# Tuning a nanobody against a CSN8/PSMD8/EIF3K domain-containing protein

Target, a CSN8/PSMD8/EIF3K domain-containing protein from Endopterygota: MAEAMKQTVGSMLKGIERYNPDNLPTLERYVEVQSRENSYDLEANLAVLKLYQFNPLSFNIDITCQILLKALTNLPHTDFILCKCLLYDKQKKSKEI

Starting nanobody (VHH): QVQLVESGGGSVQAGGSLRLSCAASGTTASKYSVGWFRQAPGKEREGVAALQPMFELTYYADSVKGRFTVSLDNAKNTVYLQMNSLKPEDTALYYCAAKNDFAGRNLRPERYDYWGQGTQVTVSA

Backbone model:
Amino acid sequence: MAEAMKQTVGSMLKGIERYNPDNLPTLERYVEVQSRENSYDLEANLAVLKLYQFNPLSFNIDITCQILLKALTNLPHTDFILCKCLLYDKQKKSKEI
Amino acid sequence: QVQLVESGGGSVQAGGSLRLSCAASGTTASKYSVGWFRQAPGKEREGVAALQPMFELTYYADSVKGRFTVSLDNAKNTVYLQMNSLKPEDTALYYCAAKNDFAGRNLRPERYDYWGQGTQVTVSA
Repeated sequence: MAEAMKQTVGSMLKGIERYNPDNLPTLERYVEVQSRENSYDLEANLAVLKLYQFNPLSFNIDITCQILLKALTNLPHTDFILCKCLLYDKQKKSKEI
Repeated sequence: QVQLVESGGGSVQAGGSLRLSCAASGTTASKYSVGWFRQAPGKEREGVAALQPMFELTYYADSVKGRFTVSLDNAKNTVYLQMNSLKPEDTALYYCAAKNDFAGRNLRPERYDYWGQGTQVTVSA
């Protein structure tokens, strides 16, 4: 399941479609699948964070926490730093991850 | 070549139920986002329900939430729309449509690439 989803998400994120906020429900579902099936797709997770950056009203704290926790538990630590750099600075400093 | 064929329309009294079918051929329905749309005489085509099977996402227009259910039977490669508690306002020509992108929140007809011929649903008072 996760591998077929990974291929589909990869295709979905090519080109300008990676900025389409209509993709958020699908990408957020994929984040939840990663947590349940012990899989990890940094590229897709970063795409979610970028969409929140460009669409702040769509920000979902629960999904963001799942992304950050997954990055933290899947070394190298550079993944977590990269996720952190995409978050809104004031939001990150006001909350524990 | 994606082809969609609707069936199951008919006449029913208010409060009744109907199940519409959208048989897909030329592809596997689970690879697409599939939507149900309807058009009453003199009105614009409007989105009713949508299904993205791979990610198990469904969406419904507010006017049909709780009454309509969309589902997929993979073995028959067929998408269903179960319509319960039908009202005269539900009278319309119902279309099945598909698009080859995976955006989950899309009840806009202009985003869909493949369309069926439509099946008539008439709900009498």

The site is mostly helical. One stretch of the target presents Ala4, Met5, Thr8, Val9 and Met12, a largely nonpolar surface. A loop carrying Glu17 leads to a more polar stretch with Asp22, Asn23, Pro25, Thr26, Arg29 and Arg36.

At the start, the binder meets this site through Met54, Phe55, Glu56 and Leu57 in its CDR2 loop and Phe102 in CDR3. Numbering runs sequentially along each chain and follows no antibody scheme. Each round mutates the current lead, the best design so far, and is compared with it. All structures and outcomes here come from computation, not from experiment.

## The binding loops and the two helical stretches

Round 1. What happens to binding if we go with M54R?

Prediction: It gets much weaker. The binder's Met54, in CDR2, lies against target Ala4, Met5 and Thr8, and with arginine there the model finds no reliable placement. A charged side chain probably suits this mostly nonpolar patch poorly.

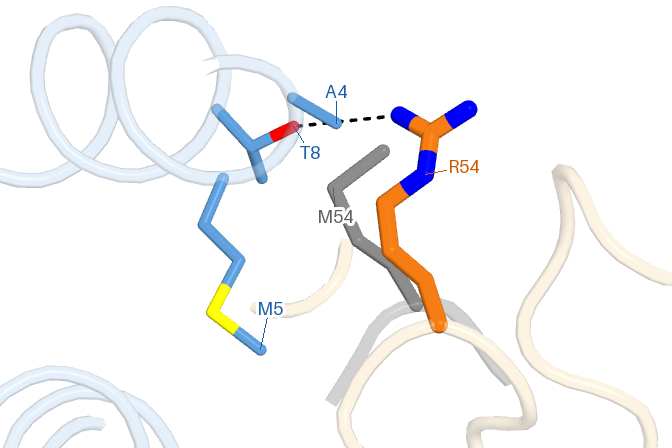
M54R beside target Ala4, Met5 and Thr8, with the old side chain in gray, the new one in orange and target residues in blue. In every panel, a dashed line is a polar contact in that particular model; the description keeps to bonds found in a majority of the models.

Round 2. Is the Y32L+F102Q+R105K variant worse at binding than the current lead?

Prediction: No, it's better, and it becomes the lead. In CDR3, Gln102 keeps phenylalanine's contact with target Thr8 and adds Met12, but loses a backbone hydrogen bond to Thr26. Binder Lys105 forms a salt bridge with target Asp22, which arginine only grazed. Position 32, in CDR1, makes no lasting contact before or after. Target Glu17 also gains a contact with binder Ala103 and a salt bridge with binder Arg111. Better charge pairing may help, but no single mutation can take the credit.

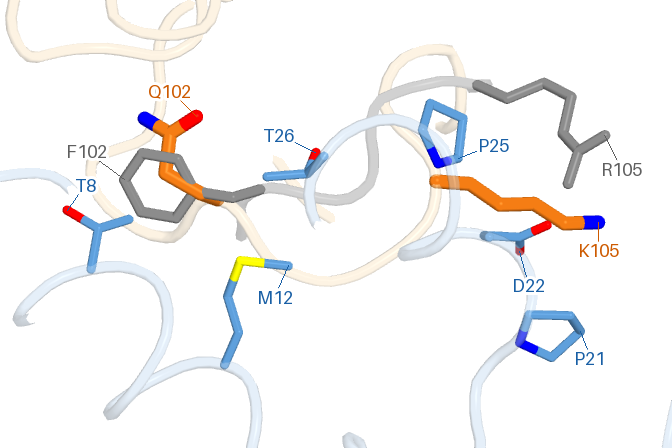
F102Q and R105K, with nearby target residues including Thr8, Met12, Asp22 and Thr26.

Round 3. I need a binder at least as good as the current lead. Does M54R, made on this new background, clear that bar?

Prediction: No, it falls far short. Binder Met54 still rests on target Ala4, Met5 and Thr8 in the lead, and arginine again leaves no trustworthy complex. The changes in the other loops do not compensate.

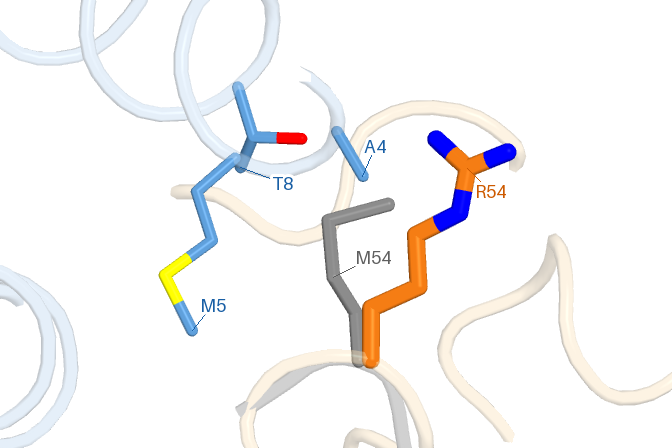
M54R with target Ala4, Met5 and Thr8.

Round 4. What verdict would you give A103S for binding the target?

Prediction: Neutral; binding is about flat, and the lead keeps alanine. In CDR3, Ala103 touches target Met12 and Glu17, while serine retains only Met12. This suggests that the contact with Glu17 contributes little.

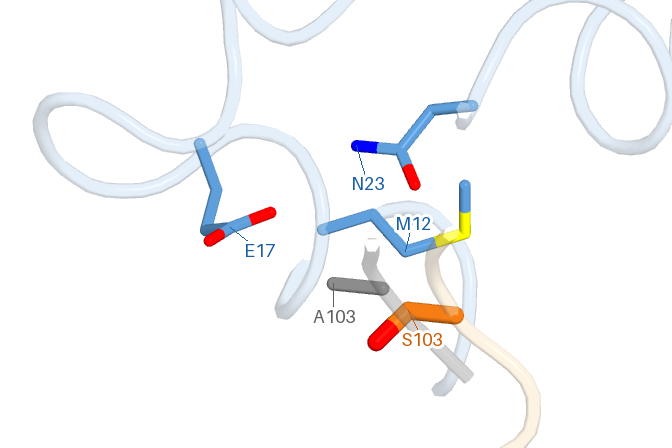
A103S near target Met12, Glu17 and Asn23.

Round 5. After L57F+Q102V+R111N, how well does this binder bind?

Prediction: Probably far less well than before. In the lead, Leu57 sits against target Pro25 and Arg29, Gln102 against target Thr8 and Met12, and Arg111 pairs with target Glu17. The variant adds a bulky ring, shortens a polar side chain and removes a charge. It cannot be placed reliably, so the cause remains unresolved.

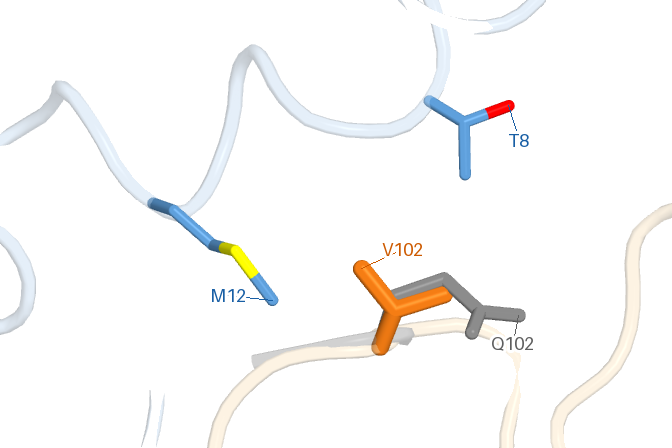
Q102V beside target Thr8 and Met12.

## The CDR3 backbone and CDR1

Round 6. Does the G104V variant enhance binding to the target?

Prediction: No, it reduces binding. The backbone of Gly104, in CDR3, hydrogen-bonds to target Asn23, whereas valine makes no stable contact. Binder Tyr59 also loses target Pro25, and binder Ala103 loses target Glu17. Glycine can adopt backbone shapes that branched valine resists, so the loop may no longer fit as closely.

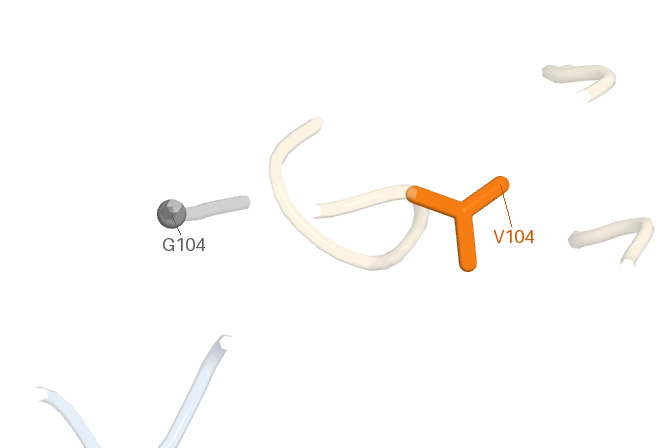
G104V, with the old binder laid onto the new pose and no target residue close enough to draw.

Round 7. What happens to binding if we go with S33V?

Prediction: It improves, and Val33 is carried forward. Neither serine nor valine at this CDR1 position holds a steady contact with the target, and the salt bridge from binder Arg111 to target Glu17 disappears. The contacts do not explain the gain, though an effect on the binder's own loop packing is possible.

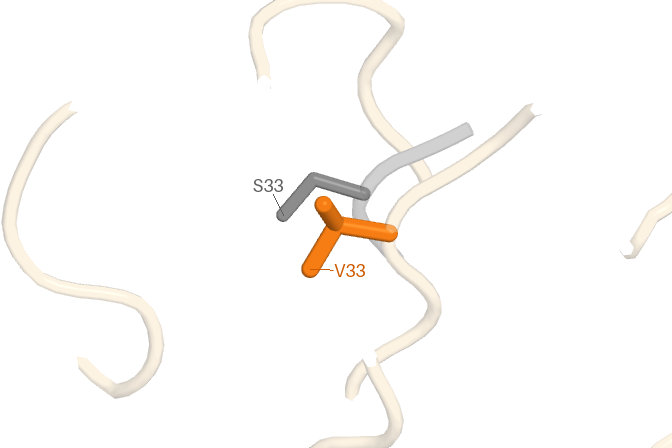
S33V, with no target residue near enough to be shown.

## CDR2 and the surface from target Met5 to Arg29

Round 8. With Val33 in place, is the M54R variant worse at binding than the current lead?

Prediction: Yes, worse. This time binder Arg54 can be placed, touching target Thr8 and hydrogen-bonding to it, but methionine's contacts with target Ala4 and Met5 are gone. The new polar bond apparently fails to repay the lost nonpolar packing.

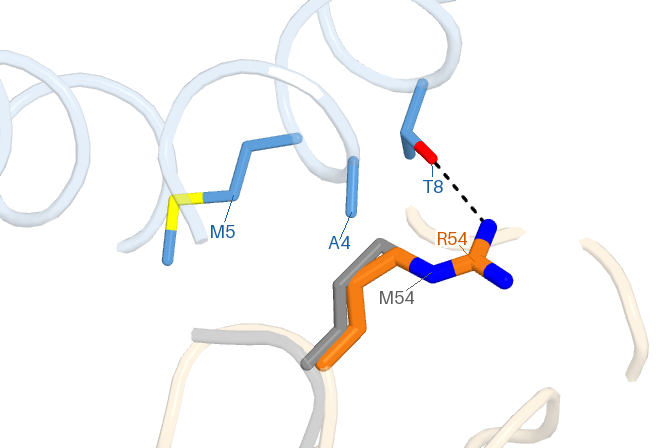
M54R alongside target Ala4, Met5 and Thr8.

Round 9. I need to at least match the current lead. Does F55M+E56F+Y59K clear that bar?

Prediction: No, it misses by a wide margin. In the lead's CDR2, Phe55 nestles among target Met5, Thr8, Val9, Thr26 and Arg29, Glu56 forms salt bridges with target Arg29 and Arg36, and Tyr59 brushes target Pro25 and Thr26. No dependable complex emerges for the variant. Losing the ring at 55 or the negative charge at 56 could each contribute.

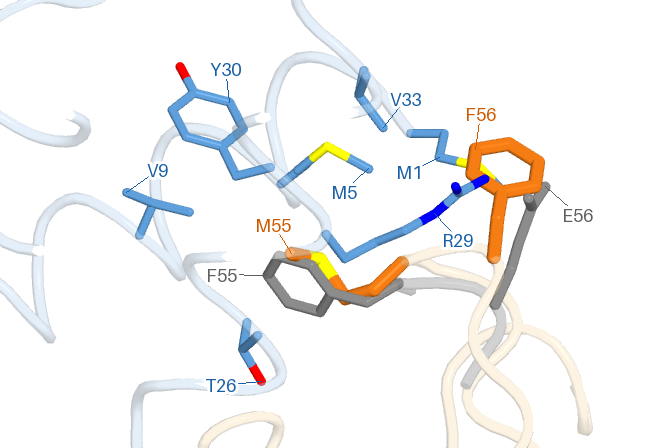
F55M and E56F among target residues including Met1, Met5, Val9, Thr26 and Arg29.

Round 10. What verdict would you give F55Y?

Prediction: Unfavourable; binding goes down sharply. Binder Tyr55 keeps most of phenylalanine's contacts and adds hydrogen bonds to target Thr8 and the backbone of Met5, while binder Met54 loses target Ala4. Burying a hydroxyl means stripping water from it, and in this snug, largely nonpolar spot the cost may exceed what the new bonds return.

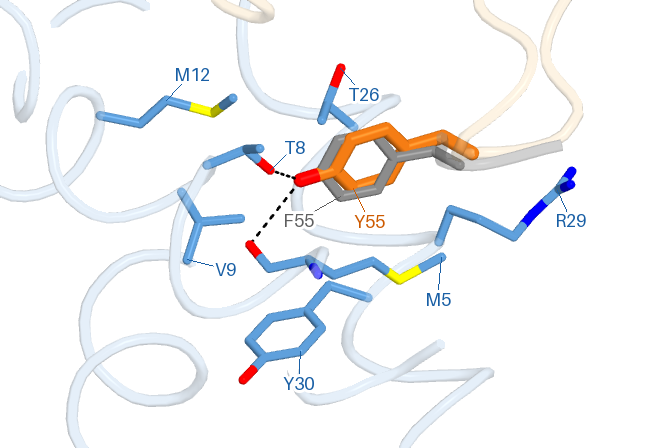
F55Y surrounded by target residues including Met5, Thr8, Val9, Thr26 and Arg29.

Round 11. After F55Y+E56G+L57Q, how well does this binder bind?

Prediction: Probably much less well than before. The model cannot settle on a bound arrangement. Tyr55 is already costly alone, and here the binder also gives up the acid that pairs with target Arg29 and Arg36, along with the leucine that leans on target Pro25 and Arg29.

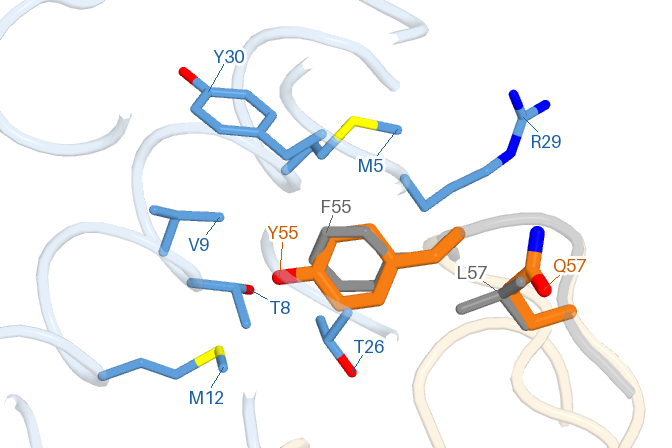
F55Y and L57Q near target Met5, Thr8, Thr26 and Arg29, with the variant laid onto the earlier design's pose.

Round 12. Does the M54L+F55T+A103S variant enhance binding?

Prediction: No, it greatly reduces it. Binder Leu54 preserves methionine's contacts, but Thr55 holds only target Thr26 and Arg29, losing Met5, Thr8 and Val9. Binder Ser103 merely skims target Met12, Glu17 and Asn23. Binder Glu56 gains a contact with target Met1, and binder Lys105 a salt bridge with target Asp22. The space left by the smaller residue at 55 is a plausible cause, although this round does not isolate it.

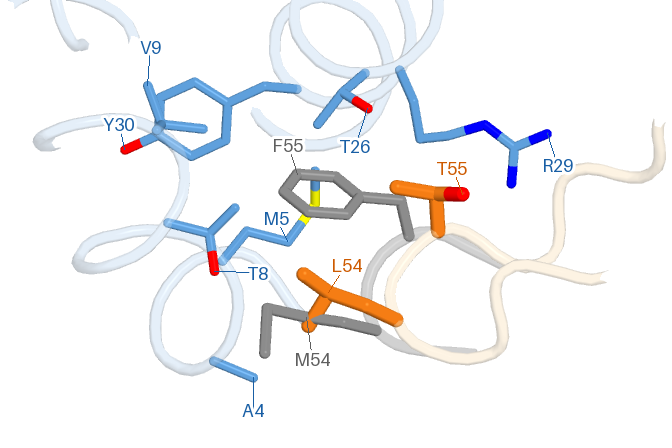
F55T and M54L with target residues including Ala4, Met5, Thr8, Val9 and Arg29.

## The loops around target Glu17, Asp22 and Asn23

Round 13. What happens to binding if we go with L57K+A103R+K105H?

Prediction: Nothing really; it's roughly unchanged, and the lead stands. Binder Lys57 loses leucine's contact with target Arg29 and only grazes Pro25. In CDR3, Arg103 still meets target Met12 and Glu17, and His105 still meets target Asp22. Binder Arg108 and Arg111 gain salt bridges to target Asp22 and Glu17 respectively, and binder Phe55 reaches target Tyr30. Gains and losses may be cancelling.

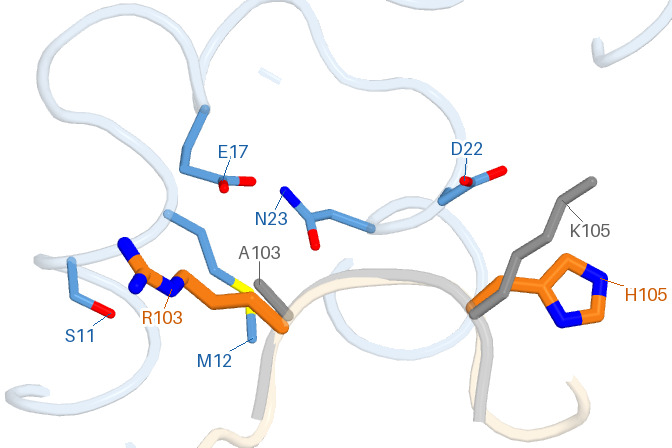
A103R and K105H near target Ser11, Met12, Glu17, Asp22 and Asn23.

Round 14. Is the L57F+Y59F+G104S variant worse at binding than the current lead?

Prediction: Yes, far worse. The variant enlarges binder Leu57 beside target Pro25 and Arg29, removes the hydroxyl from the binder's lightly engaged Tyr59, and replaces the glycine whose backbone bonds to target Asn23. Crowding or loop strain is conceivable, but there is no credible complex to inspect.

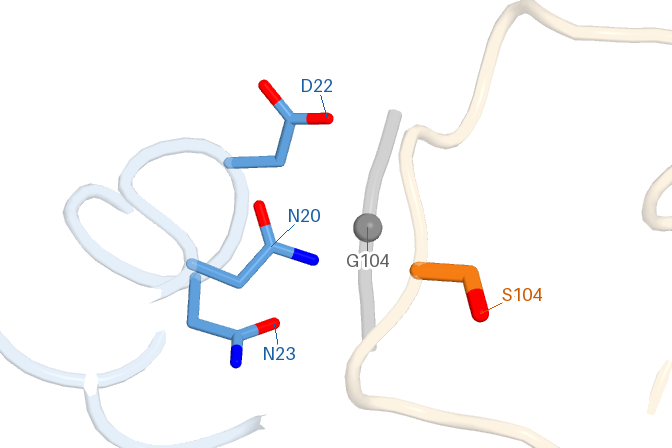
G104S beside target Asn20, Asp22 and Asn23.

Round 15. I need a binder no weaker than the current lead. Does F55I+E56F+G104F qualify?

Prediction: No, it falls well short. The binder loses the ring seated between target Met5 and Arg29, the acid facing target Arg29 and Arg36, and the glycine next to target Asn23. Its placement becomes uncertain, and any of these changes could be responsible.

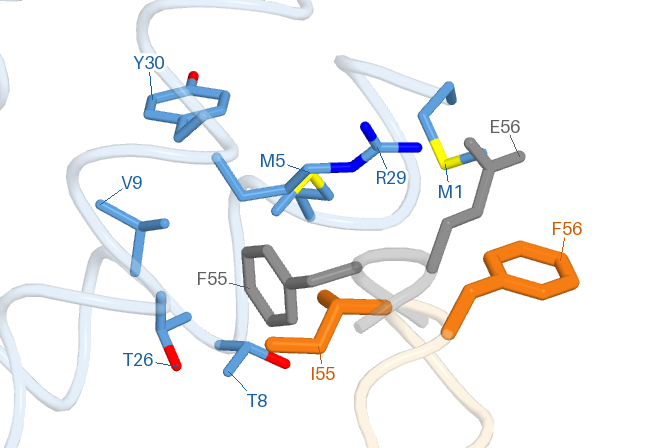
F55I and E56F with target residues including Met1, Met5, Thr8, Val9 and Arg29.

## Contacts near target Thr8, Thr26 and Arg29

Round 16. What verdict would you give N106K for binding the target?

Prediction: Favourable; binding goes up, and Lys106 joins the lead. Asn106, in CDR3, has no persistent target contact, and lysine only just reaches target Thr26. So light a touch hardly explains the gain. Extra positive charge may suit a loop facing target Glu17 and Asp22, but no salt bridge from binder Lys106 appears.

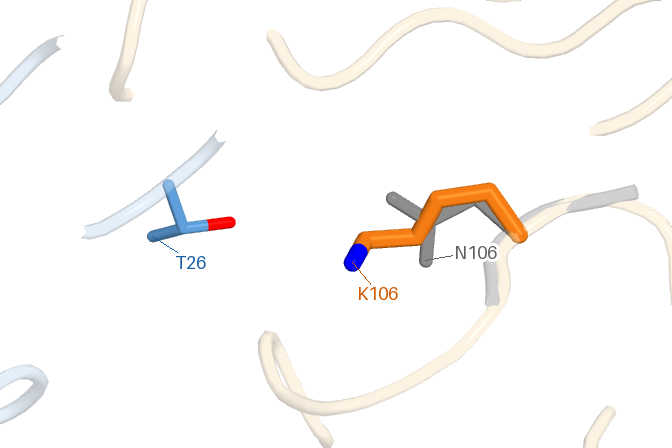
N106K near target Thr26.

Round 17. After Q102Y, how well does this binder bind?

Prediction: Probably less well than before. In CDR3, Gln102 touches target Thr8, and tyrosine adds Met12. Salt bridges form from binder Lys105 and Arg111 to target Asp22 and Glu17 respectively, while binder Tyr59 loses target Pro25. The contacts alone do not account for the decline; the larger ring may nudge the binder into a poorer fit.

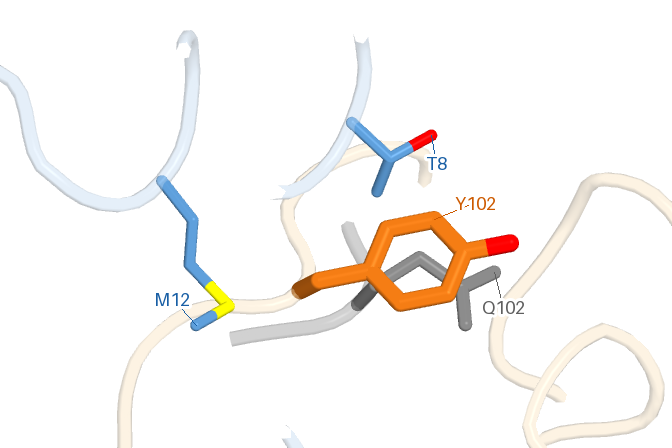
Q102Y beside target Thr8 and Met12.

Round 18. Does the F55L+Q102M+A103R variant enhance binding to the target?

Prediction: No, it weakens it greatly. Binder Leu55 lacks phenylalanine's reach to target Thr8 and Val9. In CDR3, Met102 keeps target Thr8, and Arg103 lies against target Ser11, Met12 and Glu17, where alanine made only faint contact. Meanwhile binder Met54 slips off target Met5 and Thr8, and binder Glu56 loses its salt bridge to target Arg36. A loosened CDR2 seems to outweigh the added CDR3 contact.

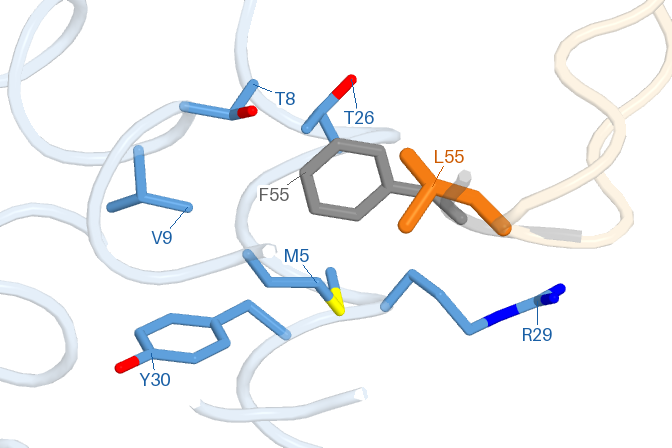
F55L among target Met5, Thr8, Val9, Thr26, Arg29 and Tyr30.

Round 19. What happens to binding if we go with L57F?

Prediction: It gets much weaker, so the lead keeps leucine. Both side chains at this CDR2 position rest against target Arg29, so the contacts leave the drop unexplained. A rigid ring may fit badly where leucine, or the flexible lysine of round 13, can be accommodated. L57F may therefore have contributed to the losses in rounds 5 and 14.

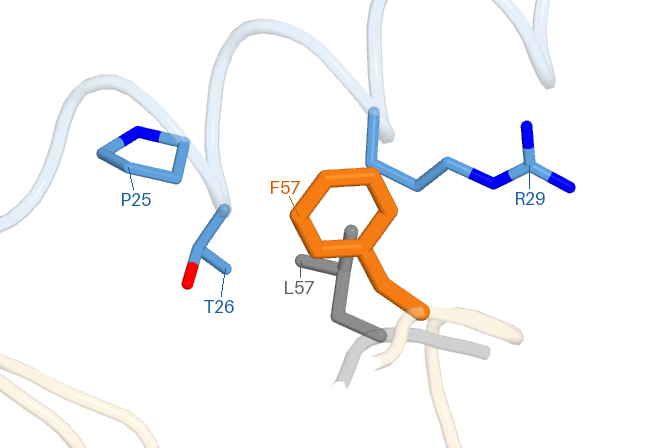
L57F beside target Pro25, Thr26 and Arg29.

## The whole interface

The best design is the lead from round 16, carrying Y32L+S33V+F102Q+R105K+N106K. It is predicted to bind far better than the starting nanobody, and its interface is modelled with confidence.

Final sequence: QVQLVESGGGSVQAGGSLRLSCAASGTTASKLVVGWFRQAPGKEREGVAALQPMFELTYYADSVKGRFTVSLDNAKNTVYLQMNSLKPEDTALYYCAAKNDQAGKKLRPERYDYWGQGTQVTVSA

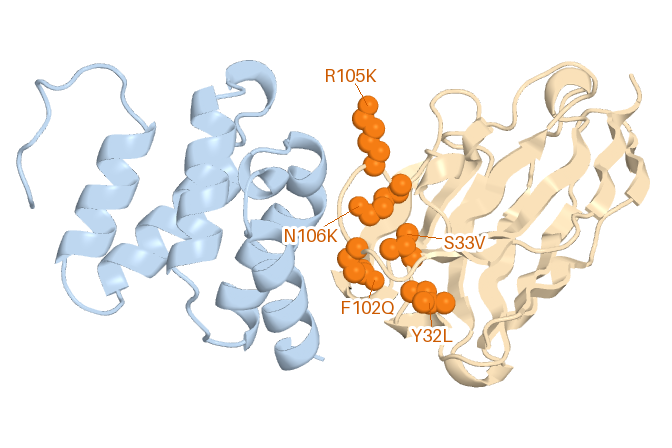
The final complex, with the target in pale blue, the binder in pale orange and side chains that differ from the start as orange spheres.

What does this target want from a binder?

The predictions favour keeping CDR2 as the core of the interface. Binder Phe55 spans target Met5, Thr8, Val9, Thr26 and Arg29, and every variant replacing it fares far worse, even with tyrosine as the only change. Position 54 suits a nonpolar side chain such as methionine against target Ala4, Met5 and Thr8, and position 57 suits leucine against target Arg29. Binder Glu56 offers a negative charge to target Arg36, though it is never tested alone. Binder Gln52 hydrogen-bonds to target Thr26, and binder Tyr59 rests on target Pro25.

In CDR3, the predictions favour glutamine over tyrosine at 102, glycine at 104 beside target Asn23, and lysine at 106. Binder Lys105 sits against target Asp22, although this position and 103 appear more tolerant. In CDR1, valine at 33 is favoured despite having no steady target contact.

The computed results argue against arginine at binder position 54, a hydroxyl or a smaller side chain at 55, phenylalanine at 57 and valine at 104. They also caution against judging by added bonds alone, since several variants gain hydrogen bonds or salt bridges while disturbing CDR2 packing, and are predicted to bind less well.